Reshaping a minibinder against a single-stranded DNA-binding protein

The starting design is a 63-residue minibinder with three helices, set against a single-stranded DNA-binding protein from Solirubrobacter. Every structure and binding outcome here is a computational prediction, and none comes from an assay.

Target: MRLPIDTSRLQFLVVAAAEPLKQYEEGKPREAWAPRVDTNGEVLWRVQLVALGDGEAEIIRVSLPGDPAVTQGEMVRVEGMTAQAWEMEGRNGMAFRAAAIRPLRTGGEKAAA

Starting design: MARFFPDLDGLTDEELFELYRRYRDEFRERYPDADPAAFRRAFREEFGPGAEDFFFIIDEAFQ

Predicted complex (target, then binder):
């Protein structure tokens, strides 16, 4: 079950450059895996973020369609964020997805003249 | 030959992964030259849009 995440009280910091998501292929090394594409033919990307809220910090990975073109150390807004819990092969975790990841400080682009 | 794939509703992630592997093995036997994306498109067509969410689970679990 995929659940929406309220991000209104969270801040996100980019930890590393975005990478294309790869499609798991059992029996092959990760280097040989094909790029992951969605149903629209878009390559999916994954961004590693620090989620900040209420004095806590947690490293998460968020997948989205298209290259968000974000850089390490940048503060970002995560739009349309969802989480899906999974449990498989004696492990469990959360898969995070977003519709978009955008720079938080877009208002400074229009410099005061 | 009649294909007897279970309904996806009510399957655990582990059971879905087992189904994924069986369908993959059958697909590769029938289409040995197909690329990996062709398999996932066929799987999604067979089992519906819920398959896409499961692909995220597989890719997340094994990245």
């Amino acid at each position: 079950m995929r659940l929406p995440i309220d991000t209104s009280r969270l801040q996100f910091l980019v930890v590393a450059a975005a990478e294309p998501l790869k499609q798991y292929e059992e029996g092959k090394p990760r280097e040989a895996w094909a790029p992951r594409v969605d149903t629209n033919g878009e390559v999916l990307w994954r961004v590693q973020l620090v989620a900040l809220g209420d004095g806590e910090a947690e490293i998460i990975r968020v997948s989205l369609p298209g290259d968000p073109a974000v850089t390490q150390g940048e503060m970002v807004r995560v739009e349309g964020m969802t989480a899906q819990a999974w449990e498989m092969e004696g492990r469990n975790g959360m898969a995070f997805r977003a519709a978009a990841i955008r720079p938080l400080r877009t208002g400074g682009e229009k410099a005061a003249a | 030959m009649a294909r007897f794939f279970p309904d996806l509703d009510g399957l655990t992630d582990e059971e879905l992964f087992e189904l994924y592997r069986r369908y993959r093995d059958e697909f590769r036997e029938r289409y040995p030259d197909a690329d990996p994306a062709a398999f996932r498109r066929a799987f999604r067509e067979e089992f519906g849009p819920g398959a896409e969410d499961f692909f995220f689970i597989i890719d997340e679990a094994f990245q």

The binder's first helix lies against the target's loop residues Tyr24, Glu26 and Glu89, while its second meets the target's Gln23 and Glu25. The third runs over the target's strands, bringing hydrophobic side chains to Trp86 and Met88 and acidic ones to several arginines. Each step makes substitutions in the current lead, the best binder so far, and is compared with it.

Are phenylalanine 56 to glycine and isoleucine 57 to valine tolerated without loss of affinity?

Result: No, predicted affinity falls. In the lead's third helix, Phe56 rests against the target's Leu21, Arg36 and Arg97, and Ile57 against its Gln84 and Trp86. The variant cannot be placed reliably. Both substitutions remove contact surface, and glycine may also loosen the helix.

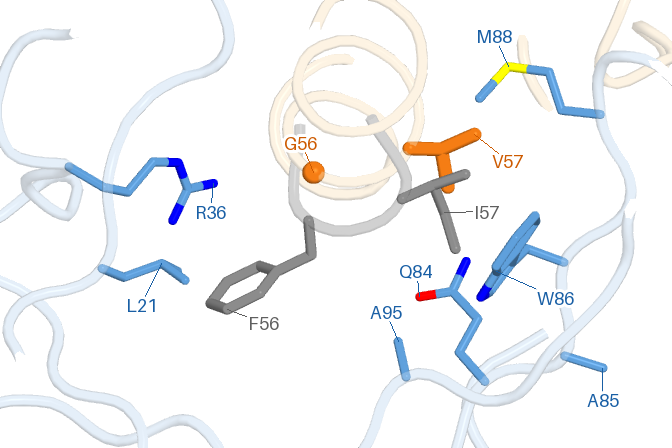
Gly56 and Val57 overlaid on the earlier pose near target Leu21, Arg36 and Trp86, with old side chains gray, new ones orange and target residues blue. Only one of the repeated predictions is pictured each time, with dashes for its possible hydrogen bonds; the text goes by what most predictions agree on, which may be fewer bonds.

If aspartate 13 to histidine, arginine 24 to tyrosine and aspartate 53 to leucine were the only differences, would binding remain the same?

Result: No, it is predicted to decrease. The binder's Asp13 hydrogen-bonds to the backbone of target Glu87, Arg24 pairs with target Glu26, and Asp53 with target Arg2 and Arg97. No clear pose emerges, perhaps because the new side chains cannot form those salt bridges.

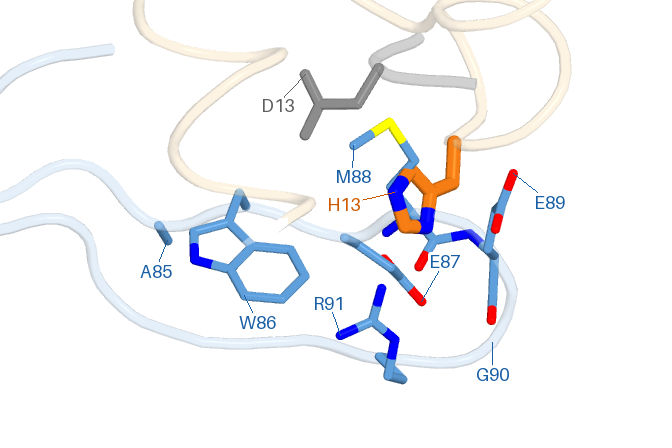
His13 overlaid on the earlier pose near target Trp86, Glu87 and Met88.

In the model, do glutamate 14 to aspartate and phenylalanine 62 to tyrosine tighten or loosen the complex?

Result: They tighten the modelled complex, and both carry forward. In the first helix, Asp14 keeps the hydrogen bond to target Glu89's backbone and now touches target Met88, while its shorter side chain seems to ease repulsion from Glu89. Tyr62, ending the third helix, stays against target Tyr24 and trades a Met88 contact for a hydrogen bond to Glu89. Either substitution could be responsible.

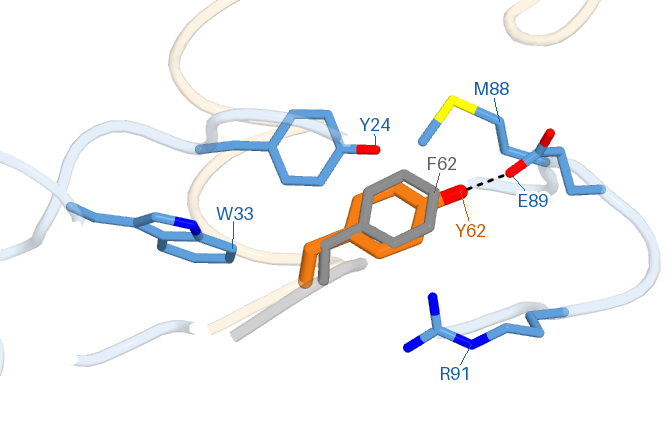
Phenylalanine 62 to tyrosine, with target Tyr24, Met88 and Glu89.

Do phenylalanine 55 to tryptophan and isoleucine 57 to histidine affect how the binder holds the target?

Result: They seem to: predicted binding weakens sharply. The lead's Phe55 only grazes target Arg36, while Ile57 nestles against target Gln84 and Trp86. The variant has no dependable pose. Tryptophan may crowd the helix, and polar histidine may suit the Trp86 surface poorly.

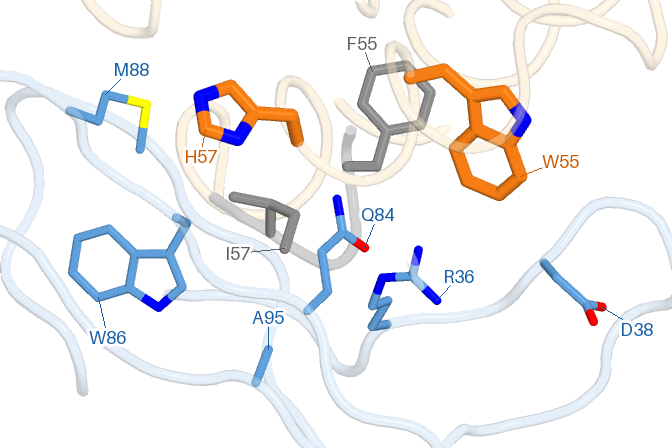
Trp55 and His57 overlaid on the earlier pose near target Arg36, Gln84 and Trp86.

Can the binder take arginine 21 to lysine, proline 36 to aspartate and glutamate 60 to arginine without losing affinity?

Result: No, the computed loss is large. The lead's Arg21 bridges target Glu26 and Glu89, Pro36 touches target Glu25, and Glu60 pairs with target Arg46. The model finds no convincing placement. Reversing the charge at 60 is a plausible cause, since it turns attraction into repulsion.

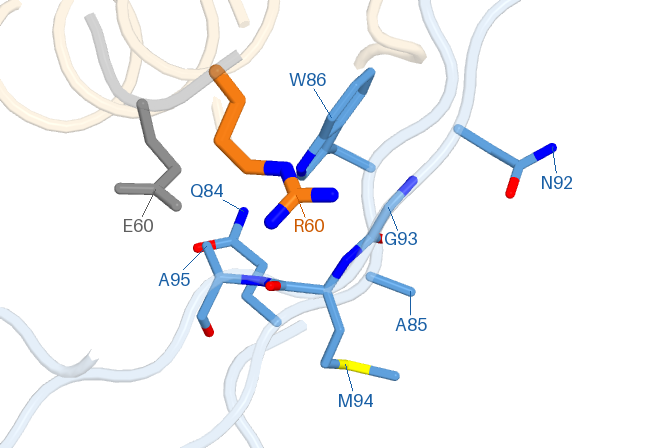
Arg60 overlaid on the earlier pose near target Trp86, Met94 and Ala95.

With only phenylalanine 17 to methionine, arginine 40 to lysine and phenylalanine 56 to tyrosine, would binding stay the same?

Result: No, it is expected to drop steeply. The lead's Phe17 sits among target Tyr24, Met88 and Glu89, Arg40 lies along target Gln23, and Phe56 reaches target Leu21, Leu44 and Arg97. These substitutions look conservative, yet the pose becomes uncertain. Flexible methionine may be a poor replacement for a flat ring, though nothing isolates it.

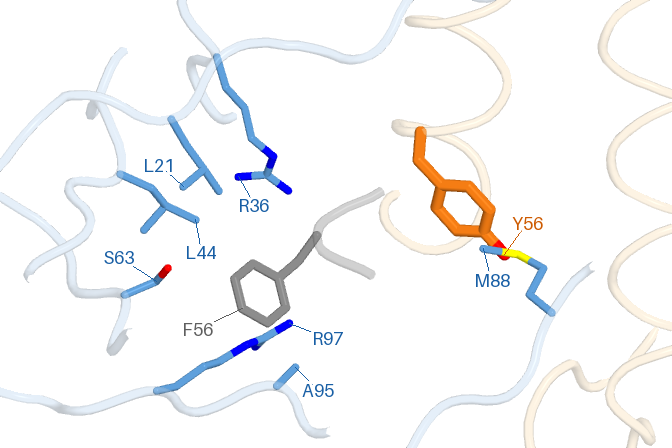
Tyr56 overlaid on the earlier pose near target Leu21, Leu44 and Arg97.

Do glutamate 52 to lysine and aspartate 53 to glutamate tighten or loosen the modelled complex?

Result: They loosen it greatly in the prediction. In the lead's third helix, Glu52 forms a salt bridge with target Arg36, and Asp53 with target Arg2 and Arg97. The variant finds no settled position, probably because lysine brings positive charge to an already positive patch.

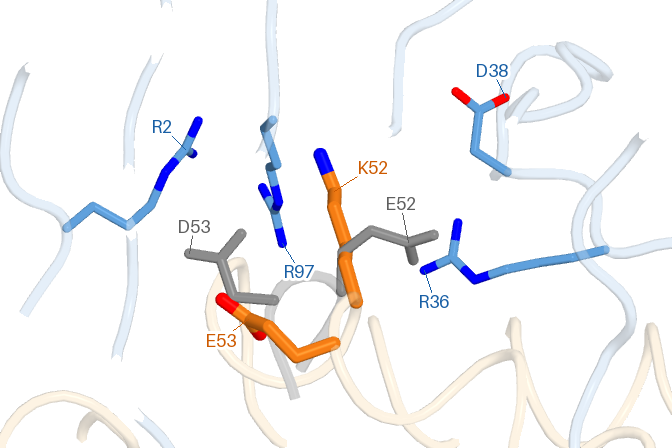
Lys52 and Glu53 overlaid on the earlier pose near target Arg2, Arg36 and Arg97.

Do phenylalanine 56 to leucine and glutamate 60 to alanine make a difference to binding?

Result: They appear to: modelled binding weakens. Of the target residues that Phe56 touched, including Leu21 and Leu44, Leu56 keeps only Arg97. Ala60 loses the salt bridge to target Arg46 and hardly reaches it. The binder seems to give up both surface and charge pairing with little in return.

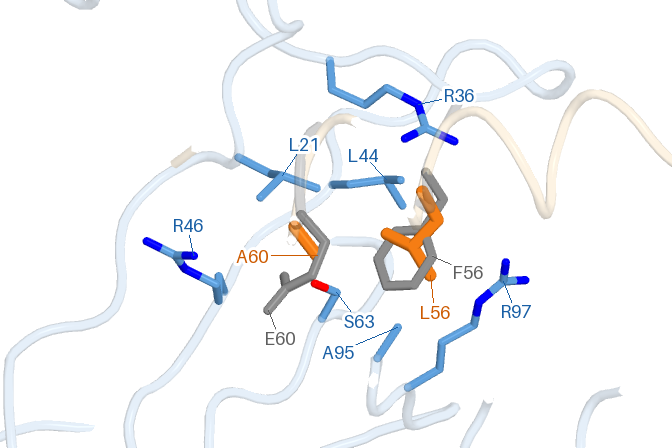
Leu56 and Ala60 with target Leu21, Arg46 and Arg97.

Are proline 36 to glutamate and alanine 37 to threonine tolerated?

Result: Yes, predicted affinity even improves, and both join the lead. In the second helix, Glu36 touches target Gln23 as well as Glu25, despite sharing the latter's charge. Thr37 hydrogen-bonds to Gln23, which alanine only brushed. The binder's Arg40 also gains a hydrogen bond to target Tyr24's backbone, suggesting a better seat on this loop.

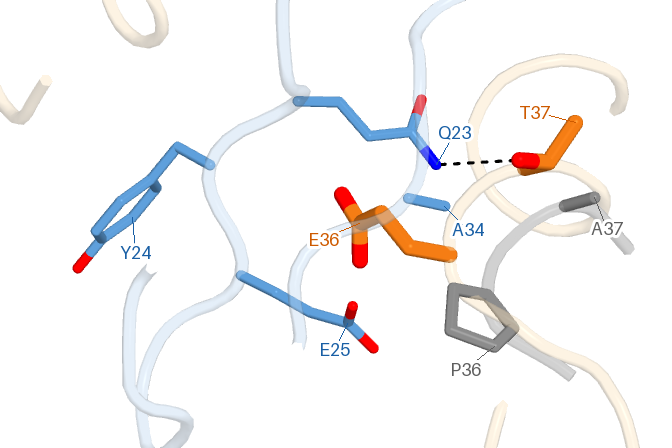
Glu36 and Thr37 with target Gln23, Tyr24 and Glu25.

If tyrosine 20 to glutamate and threonine 37 to serine were the only changes, would binding hold steady?

Result: No, it would fall a long way in the model. The lead's Tyr20, in the first helix, skims target Tyr24, and Thr37 bonds to target Gln23. No trustworthy pose remains. Serine retains a hydroxyl, so replacing the ring with a charge may matter more, but the contacts leave this unresolved.

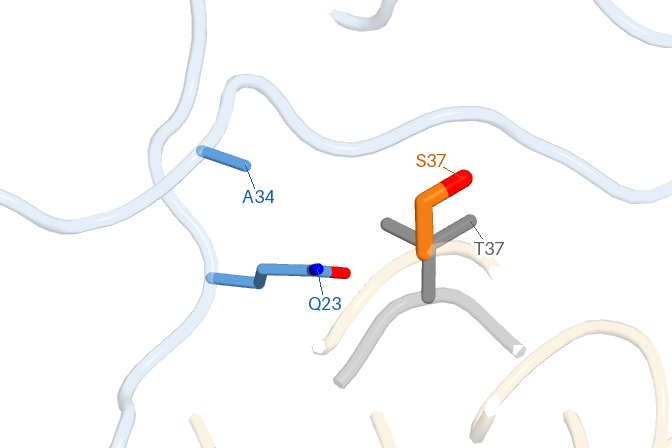
Ser37 overlaid on the earlier pose near target Gln23 and Ala34.

Is the complex tighter or looser with arginine 40 to threonine, glutamate 60 to tryptophan and tyrosine 62 to valine?

Result: It is predicted to be much looser. The lead's Arg40 bonds to target Tyr24's backbone, Glu60 pairs with target Arg46 and Arg61, and Tyr62 bonds to target Glu89. The variant cannot be positioned with confidence, likely because the replacements lack the reach or chemistry for these links.

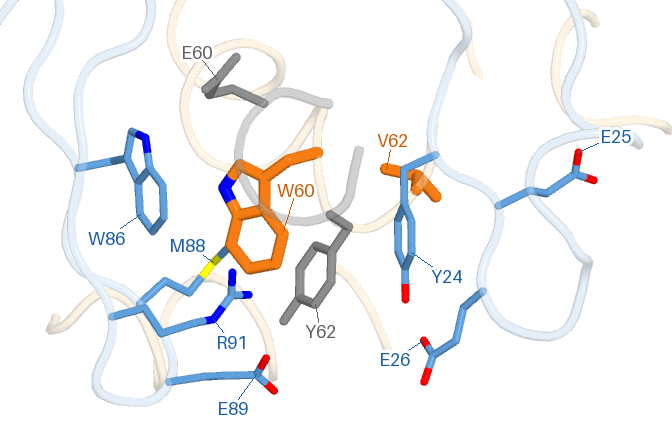
Trp60 and Val62 overlaid on the earlier pose near target Tyr24, Trp86 and Glu89.

Do phenylalanine 56 to aspartate and isoleucine 58 to leucine affect binding?

Result: They seem to: computed binding improves, and both are kept. Asp56 gives up the ring's contacts with target Leu21 and Leu44 but forms salt bridges with target Arg2, Arg36 and Arg97. Leu58 leans on target Tyr24, where isoleucine touched Met88. Target Arg97 also exchanges the binder's Asp53 for Glu52 as a partner. A short acid appears well suited to this arginine cluster, although Leu58 may share the credit.

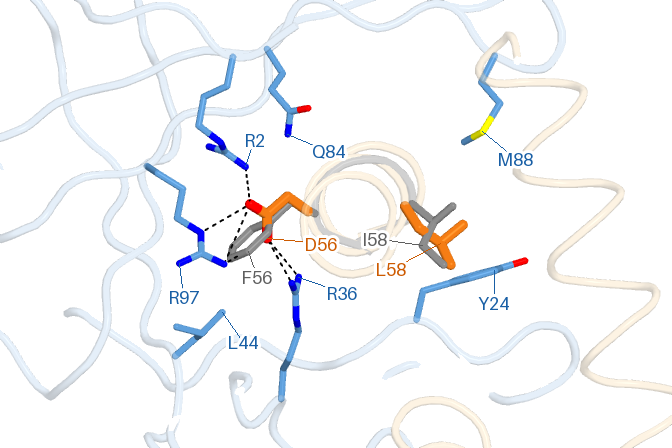
Asp56 and Leu58 with target Arg2, Tyr24, Arg36 and Arg97.

Does affinity survive phenylalanine 39 to isoleucine and phenylalanine 55 to leucine?

Result: No, predicted affinity drops sharply. Position 39, in the second helix, makes no lasting target contact before or after, while position 55 loses its backbone hydrogen bond to target Arg36. The binder shifts, and its Arg24 parts from target Glu26. Removing two rings may disturb how its helices fit together.

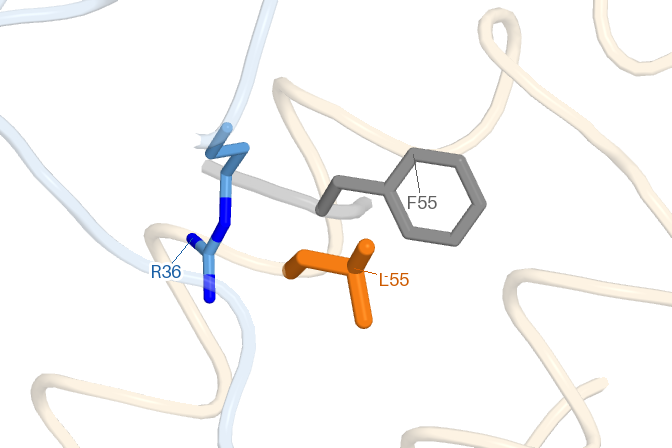
Phenylalanine 55 to leucine, with target Arg36.

Would binding be unchanged with just arginine 28 to glutamine, aspartate 56 to glutamate and isoleucine 57 to valine?

Result: No, a large decrease is predicted. Gln28, in the first helix, loses arginine's salt bridge to target Glu25. Glu56 still pairs with target Arg2 and Arg97 but misses Arg36, while Val57 keeps isoleucine's partners. The binder's Arg21 and Glu52 also lose salt bridges. Side-chain length may matter at 56, alongside the charge lost at 28.

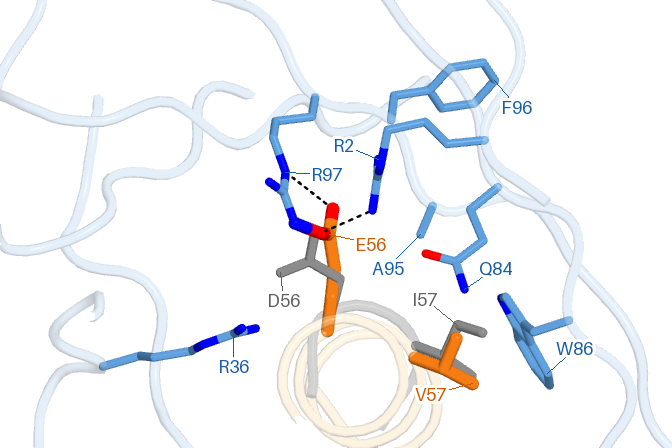
Glu56 and Val57 with target Arg2, Arg36, Trp86 and Arg97.

In the model, do glutamate 36 to tyrosine and aspartate 59 to threonine tighten or loosen the complex?

Result: They loosen the predicted complex considerably. The lead's Glu36 lies against target Gln23 and Glu25, while Asp59, in the third helix, links target Tyr24's backbone with target Arg36. The variant's placement is unclear. Neutral threonine cannot keep that salt bridge, which may explain the loss.

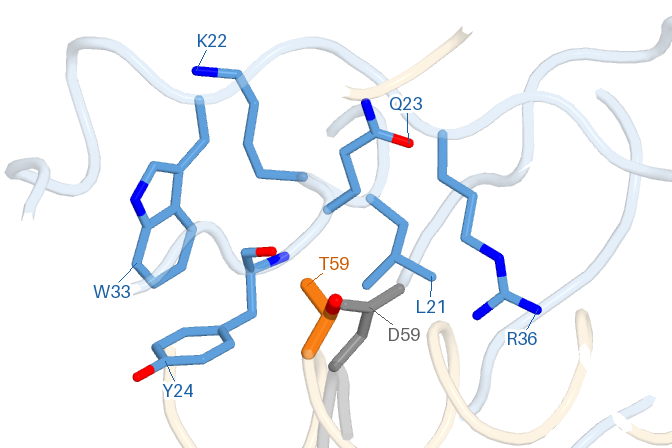
Thr59 overlaid on the earlier pose near target Gln23, Tyr24 and Arg36.

Do aspartate 13 to isoleucine, isoleucine 57 to methionine and aspartate 59 to glutamate alter binding?

Result: Apparently so: predicted binding is far weaker. The lead's Asp13 bonds to target Glu87's backbone, Ile57 meets target Trp86, and Asp59 pairs with target Arg36. No reliable pose is found. Isoleucine cannot make a side-chain hydrogen bond, and the two longer side chains may fit poorly.

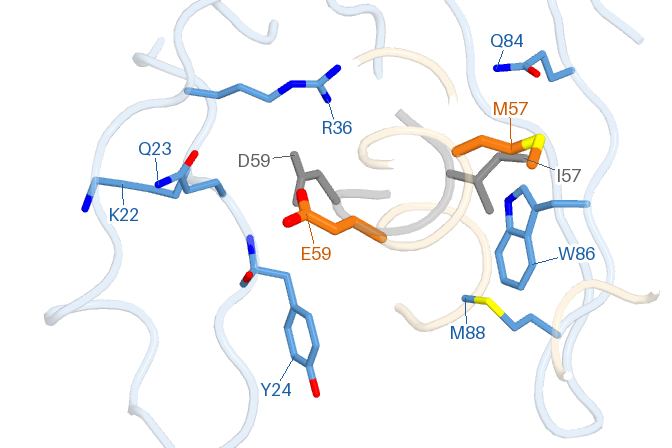
Glu59 and Met57 overlaid on the earlier pose near target Tyr24, Arg36 and Trp86.

Are phenylalanine 5 to lysine, leucine 16 to lysine and glutamate 18 to arginine tolerated without loss of affinity?

Result: Yes, expected affinity even rises, and all three carry forward. Position 5 is in the binder's opening loop and the others are in its first helix. None holds a consistent target contact before or after, so the contacts do not explain the gain.

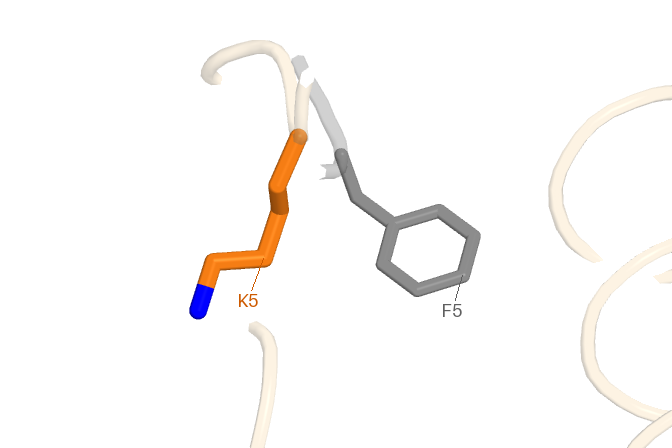
Phenylalanine 5 to lysine, with no target residue close enough to draw.

If glutamate 36 to alanine, aspartate 56 to valine and tyrosine 62 to leucine were the only differences, would binding remain the same?

Result: No, modelled binding would decrease greatly. Ala36 no longer reaches target Gln23, and Val56 touches target Arg97 but forfeits the salt bridges to the arginine cluster. Leu62 touches target Tyr24 and Met88 without bonding to Glu89. Hydrophobic contact seems a poor exchange for these polar links.

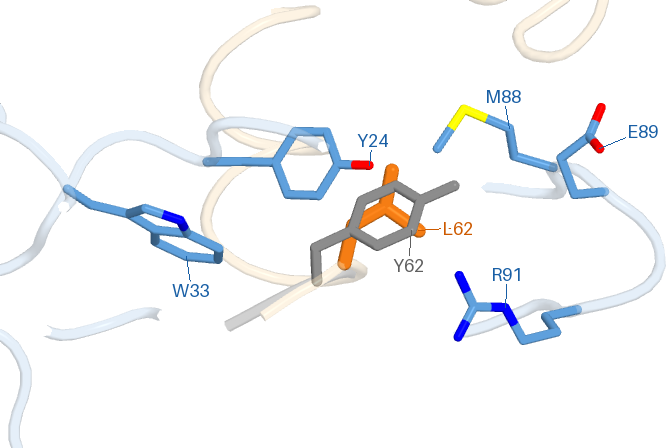
Tyrosine 62 to leucine, with target Tyr24, Met88 and Glu89.

Do proline 6 to valine and phenylalanine 55 to leucine tighten or loosen the complex?

Result: Neither; predicted binding is about the same, and the lead stays as it is. Loop position 6 remains out of regular contact, and Leu55 keeps the backbone hydrogen bond to target Arg36. Since leucine is tolerated here, its earlier setback more likely reflects isoleucine at 39, or the two together.

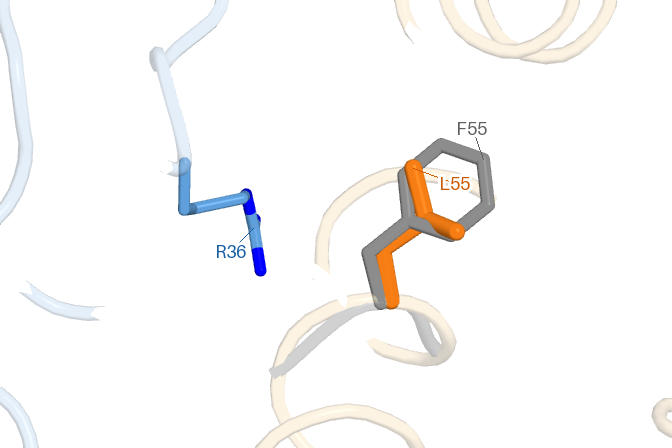
Leu55 and the original phenylalanine beside target Arg36.

The best design overall is predicted to bind far better than the start, with a confidently modelled interface. It carries Lys5, Asp14, Lys16, Arg18, Glu36, Thr37, Asp56, Leu58 and Tyr62.

Final design: MARFKPDLDGLTDDEKFRLYRRYRDEFRERYPDADETAFRRAFREEFGPGAEDFFDILDEAYQ

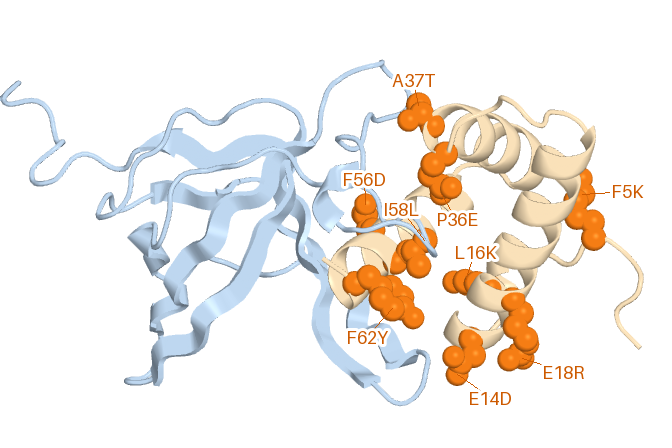
The final complex, with the target pale blue, the binder pale orange and side chains that differ from the start as orange spheres.

Because substitutions came in groups, most single-position preferences are inferences. The predictions favor an acidic third helix facing the target's Arg2, Arg36, Arg61 and Arg97, built from the binder's Glu52, Asp53, Asp56, Asp59 and Glu60, with short aspartate preferred at 56. Beside it, they favor hydrophobic Ile57 against target Trp86, and Phe17 and Leu58 against target Tyr24.

The target's loops appear to want polar partners: the binder's Arg21 and Arg24 for its Glu26, Asp13 and Asp14 for its backbone at Glu87 and Glu89, Tyr62 for Glu89, Thr37 for Gln23, and Arg40 for the Tyr24 backbone. The predictions argue against reversing or removing the third helix's negative charges, lengthening its aspartates, or exchanging polar links for hydrophobic contact. They also suggest keeping the binder's Phe39, which may support the interface without touching the target.